# A nanobody against the helices and loops of BglJ

How can a binder cover a surface where oily side chains sit right beside charged ones? Burying the first kind is favorable, while burying the second without a partner is costly. This site on BglJ, a DNA-binding transcriptional activator from the Klebsiella/Raoultella group, poses that problem.

Target sequence: MDKRNEAQRIAVVEQCVMTETALRFILNDRDNENTCVHFFKDVQSLAQALNIRHVTAIIFSLSGHRQPRLESLLFFQEIAYTHPDVLRIIMANSRGERDLITQLVPFHLHGVLNKASGRETLQEQLFRLLAQQMPPIDEPCRRKVLHGHRLSSIEQAILRYIACGYSLSEIAVQLDRDIKTIRAHKYNAMLRLGISSALGLLSAADILIHLPPPCGKDAAGAGIA

Starting nanobody: QVQLVESGGGLVQPGGSLRLSCAASGSFRSFVLTGWYRQAPGEQRESVASMGNFFSPKYADSVKGRFTISRDNAKNTVALQMNSLKPEDTAVYYCHALSMFDGLRSDYWGQGTQVTVSS

Every structure and outcome here is a computer prediction of the interface, with no laboratory measurement behind it. Numbering runs sequentially along each chain, without an antibody scheme, and all substitutions are in the binder. The starting design serves as the current lead until a variant beats it.

## CDR2 and the helical face

Q: What happens when the first step combines S30G, L33S and F55L?

A: The variant is expected to be a stronger binder and becomes the current lead, with all three substitutions carried forward. In CDR2, Phe55 lay against the target's Ala47, Leu50, Phe75, Glu78, Ile79 and His83. In a shifted pose, Leu55 keeps Ala47, Leu50 and a backbone hydrogen bond to Glu78, and adds Thr82. In CDR1, Ser33 gives up packing against target Tyr81, and position 30 remains peripheral. The compact leucine may seat more easily, but no substitution can be credited alone.

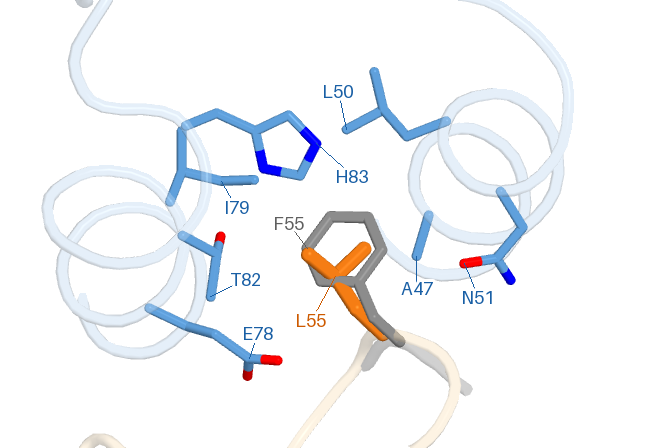
F55L near target Ala47, Leu50, Glu78 and Thr82, with the old side chain gray, the new one orange and target residues blue. Dashes in these pictures mark polar contacts in a single prediction; the text goes by what most predictions agree on, which may be fewer bonds.

Q: How do L55V, G103A and Y108M fare?

A: This is expected to be a much weaker binder, and no reliable placement emerges. Valine may be too short to reach target Ala47 and Leu50 as leucine does. The two CDR3 positions had little contact, though they could affect loop shape.

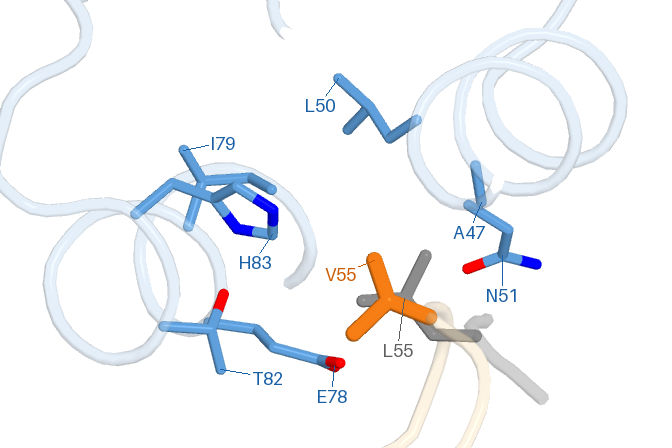
L55V beside target Ala47, Leu50 and Thr82.

Q: What about L55Y with Y108D?

A: A much weaker binder is expected. Tyr55 keeps the backbone bond to target Glu78 but loses Ala47 and Leu50 as the pose moves, perhaps because a hydroxyl-tipped ring suits that oily patch poorly. Asp108 loses a faint contact with target Cys215.

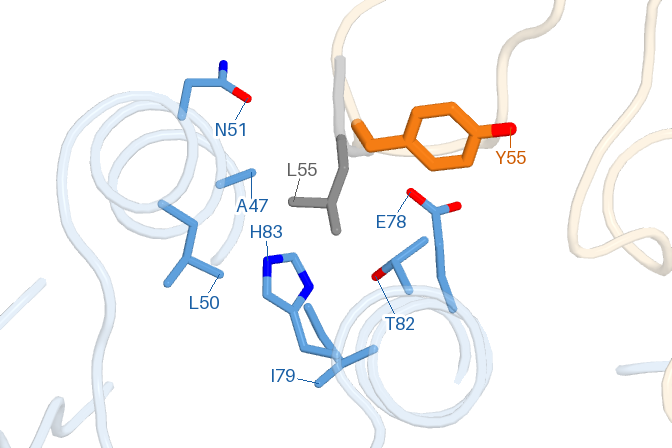
L55Y near target Leu50, Glu78 and Thr82.

Q: Where do R29G, G30S and L55I take the design?

A: Toward what is expected to be a much weaker binder. The pose changes, and Ile55 meets target Ala47, Glu78 and Ile79 while losing Leu50 and Thr82. Isoleucine branches closer to the backbone than leucine, so shape may matter. Gly29 also drops light contacts with target Glu71 and Leu74, while Ser30 still grazes Pro212.

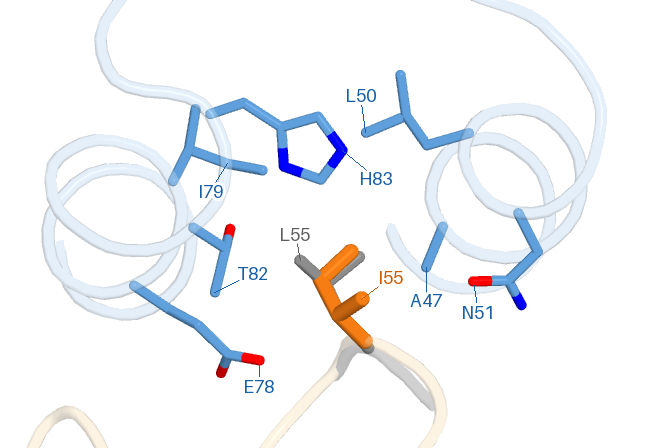
L55I among target Ala47, Leu50, Glu78 and Ile79.

Q: And G52D with Y108W?

A: The pair is expected to make a much weaker binder, with no dependable docking. Gly52 sits just beside target Glu78, where aspartate would plausibly bring crowding and charge repulsion. The bulkier Trp108 may also contribute.

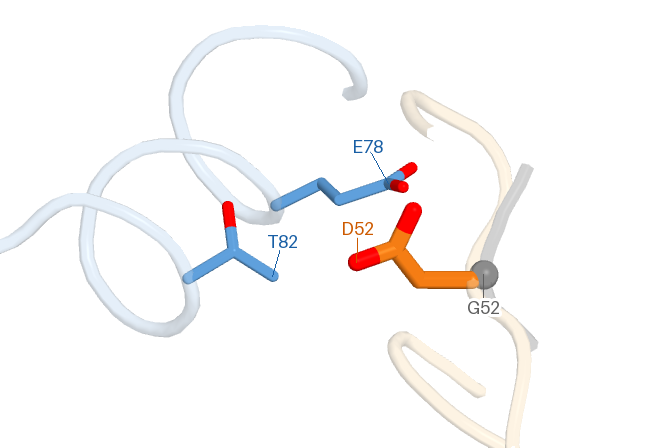
G52D near target Glu78 and Thr82, with the variant laid onto the earlier design's pose.

## CDR3 and its neighboring loops

Q: What does the next step, R29L with D102G, do?

A: Predicted binding is about the same, so the current lead stays. The pose adjusts, Leu29 only brushes target Leu74, and Gly102 loses aspartate's contact with target Val145. Neither original side chain seems essential.

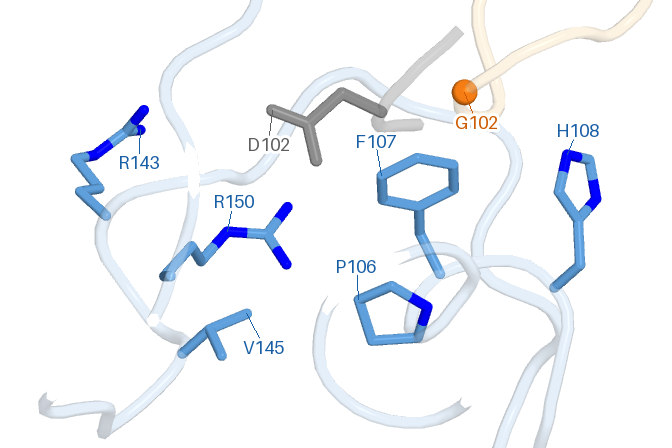
D102G near target Pro106, Arg143 and Val145.

Q: Suppose we make V32I, F54M and F101L?

A: We should expect a much weaker binder, and the complex cannot be modelled with confidence. Binder Phe54 covered target Val43, Leu74, Phe75 and Glu78, and flexible methionine may replace that flat ring poorly. Val32, against target Gln77 and Tyr81, and Phe101, against Pro212, change too, so the cause is uncertain.

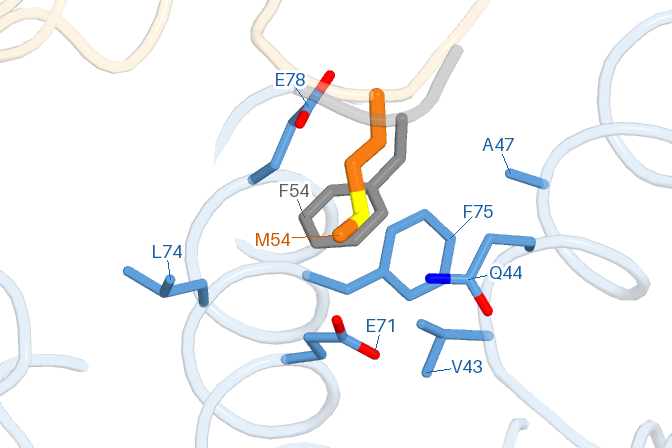
F54M beside target Val43, Leu74, Phe75 and Glu78.

Q: What comes of R29L with F101Y?

A: This pair is expected to give a stronger binder, and both substitutions enter the current lead. Phe101 rested on target Pro212. In the new pose, Tyr101 lies against Pro106 and Pro214 and hydrogen-bonds to Gln156. Tyrosine offers a ring for prolines and a hydroxyl for a polar neighbor, making it the likelier cause, although it is not tested alone. Leu29 just skims target Leu74 and Gln77.

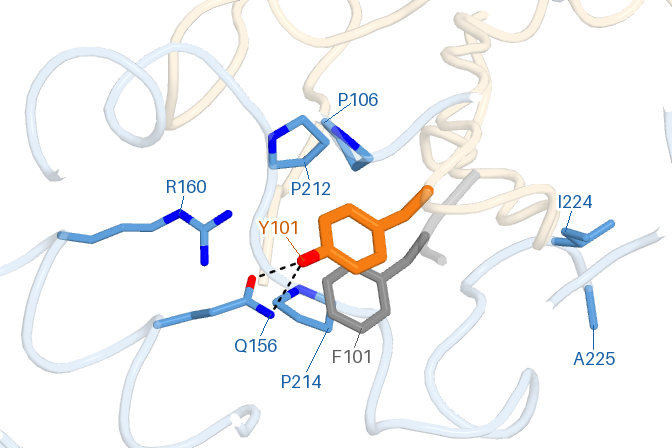
F101Y among target Pro106, Gln156, Pro212 and Pro214.

Q: What follows from Y101L with L104F?

A: The result is expected to be a weaker binder. The pose shifts and Leu101 settles on target Pro212, without the Gln156 bond. Binder Asp102 also loses its backbone bond to target Pro106 and its salt bridge to Arg150. Position 104 makes no lasting contact either way, which suggests that tyrosine helps position the loop.

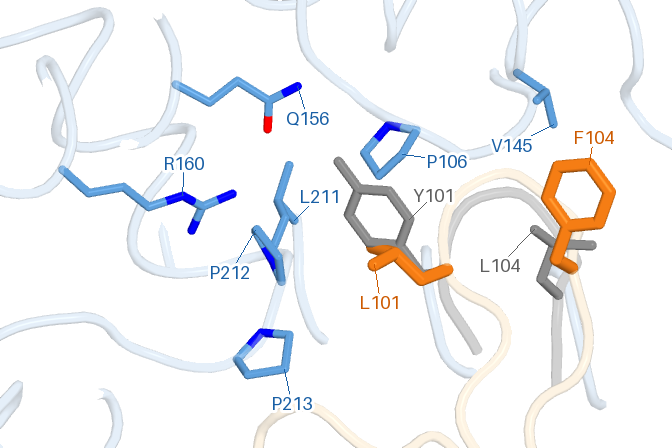
Y101L and L104F, with target Pro106, Gln156 and Pro212.

## The rim of the interface

Q: How does S56Q with R105F compare?

A: It is expected to be an equally strong binder, roughly, and is not adopted. Gln56 trades serine's hydrogen bond to target Asn51 for simple packing. Phe105 leans more fully on target Tyr81 than arginine did, and binder Met100 gains Ala80. These gains and losses may cancel.

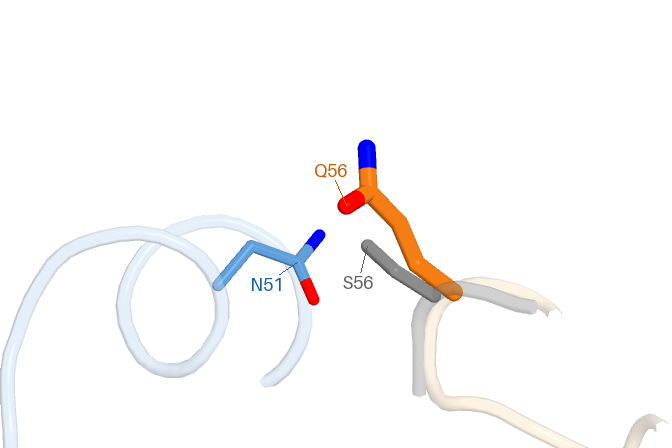
S56Q beside target Asn51.

Q: What about S56R with D102F?

A: Little change in binding is expected, and the current lead stands. Arg56 touches target Asn51 without the hydrogen bond. In an altered pose, Phe102 keeps the backbone bond to target Pro106 and exchanges the Arg150 salt bridge for packing against Pro106, Lys144, Val145 and His149. More contact brings no evident gain.

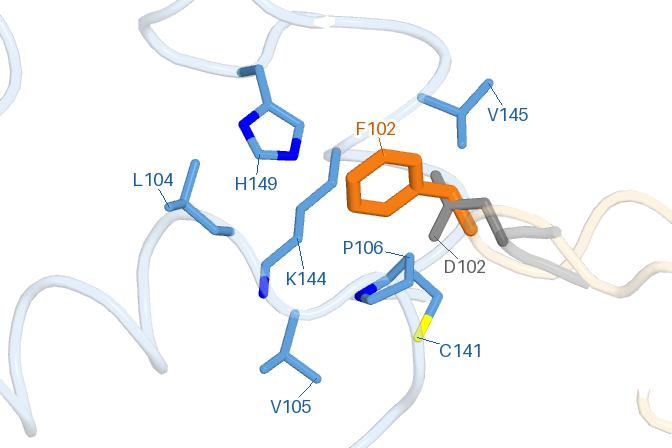
D102F near target Pro106, Lys144, Val145 and His149.

Q: And D102G, G103D and L104R together?

A: Expected strength stays about level, and none is kept. Despite a pose shift, Gly102 still bonds to the backbone of target Pro106, which requires no side chain. Asp103 and Arg104 find no steady partner. The lost salt bridge to target Arg150 therefore appears dispensable.

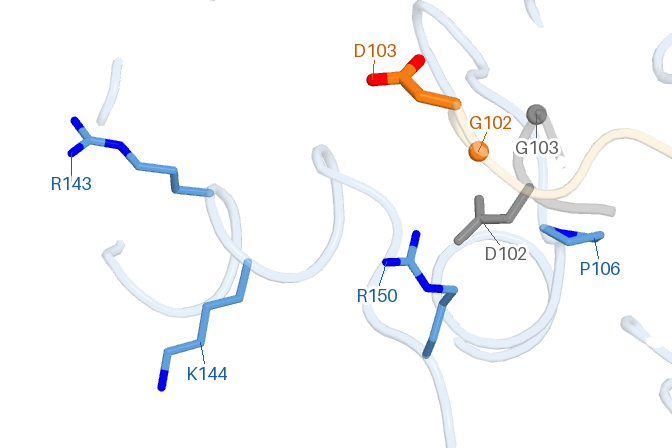
D102G and G103D near target Pro106, Lys144 and Arg150.

## Across the binding loops

Q: What does a step with F54V, Y101M and R105T yield?

A: The prediction is a much weaker binder. As the pose moves, Val54 retains target Val43, Phe75 and the Glu78 backbone bond, but stops packing against Glu71, Leu74 and Glu78. Met101 touches target prolines without bonding to Gln156, and Thr105 leaves Tyr81. Binder Met100 gains target Ala80 and Tyr81, apparently too little to offset losing two rings.

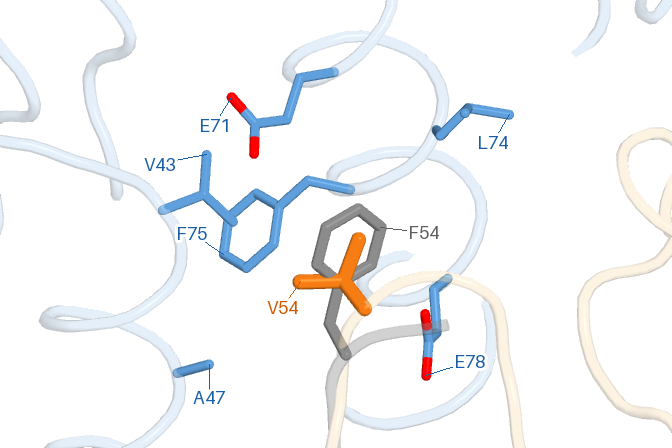
F54V among target Val43, Glu71, Leu74 and Phe75.

Q: How do G30R, S33N and L55G turn out?

A: They are expected to produce a much weaker binder, with no trustworthy pose. Gly55 has no side chain to cover target Ala47, Leu50 and Thr82. Larger residues at 30 and 33 might also crowd target Pro212 and Tyr81.

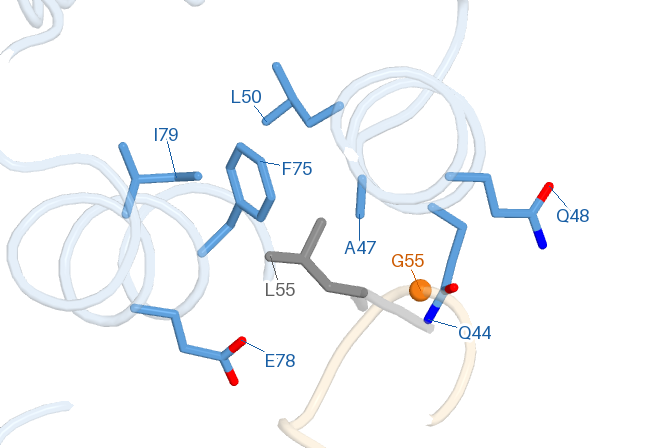
L55G near target Ala47, Leu50 and Glu78.

Q: What happens with V32I, Y101G and G103L?

A: Here a weaker binder is expected. Ile32 keeps valine's partners, target Gln77 and Tyr81, and Leu103 gains packing on Pro106 and Val145. But Gly101 merely brushes target Pro212 in the shifted pose, and binder Asp102 loses its links to Pro106 and Arg150. This again points to tyrosine as an anchor.

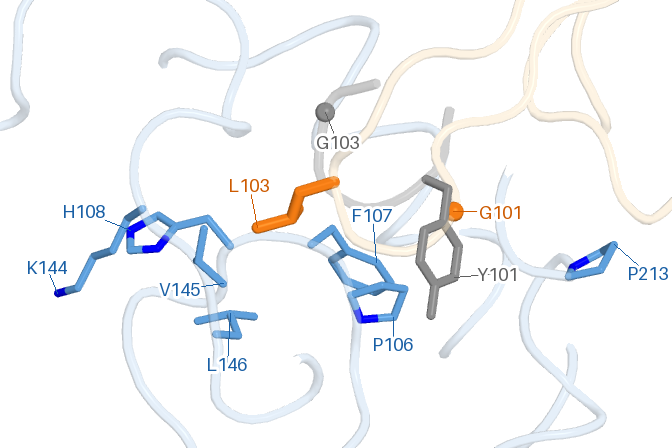
Y101G and G103L near target Pro106, Lys144 and Val145.

## What this target wants

The best design carries R29L, S30G, L33S, F55L and F101Y. It is expected to be a much stronger binder than the start, and its interface is confidently modelled.

Final sequence: QVQLVESGGGLVQPGGSLRLSCAASGSFLGFVSTGWYRQAPGEQRESVASMGNFLSPKYADSVKGRFTISRDNAKNTVALQMNSLKPEDTAVYYCHALSMYDGLRSDYWGQGTQVTVSS

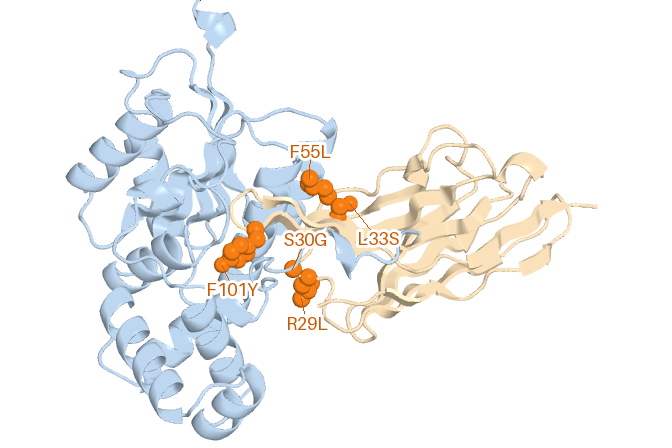
The final complex, with the target pale blue, the binder pale orange and side chains that differ from the start as orange spheres.

The predictions favor a hydrophobic CDR2, with an aromatic Phe54 over target Val43, Leu74 and Phe75, and Leu55 against Ala47 and Leu50. Binder residues 53 to 55 offer backbone hydrogen bonds to target Glu78, while nonpolar Val32 and Leu98 cover Tyr81. In CDR3, the predictions favor Tyr101, which meets both the target's prolines and Gln156, beside a backbone bond from position 102 to target Pro106. Side chains at binder positions 29, 56 and 102 appear more forgiving.

The predictions disfavor replacing the ring at 54 or 101 with a nonaromatic residue, putting valine, isoleucine, tyrosine or glycine at 55, and placing an acid at 52 beside target Glu78. Because every step combines substitutions, each of these preferences remains an inference.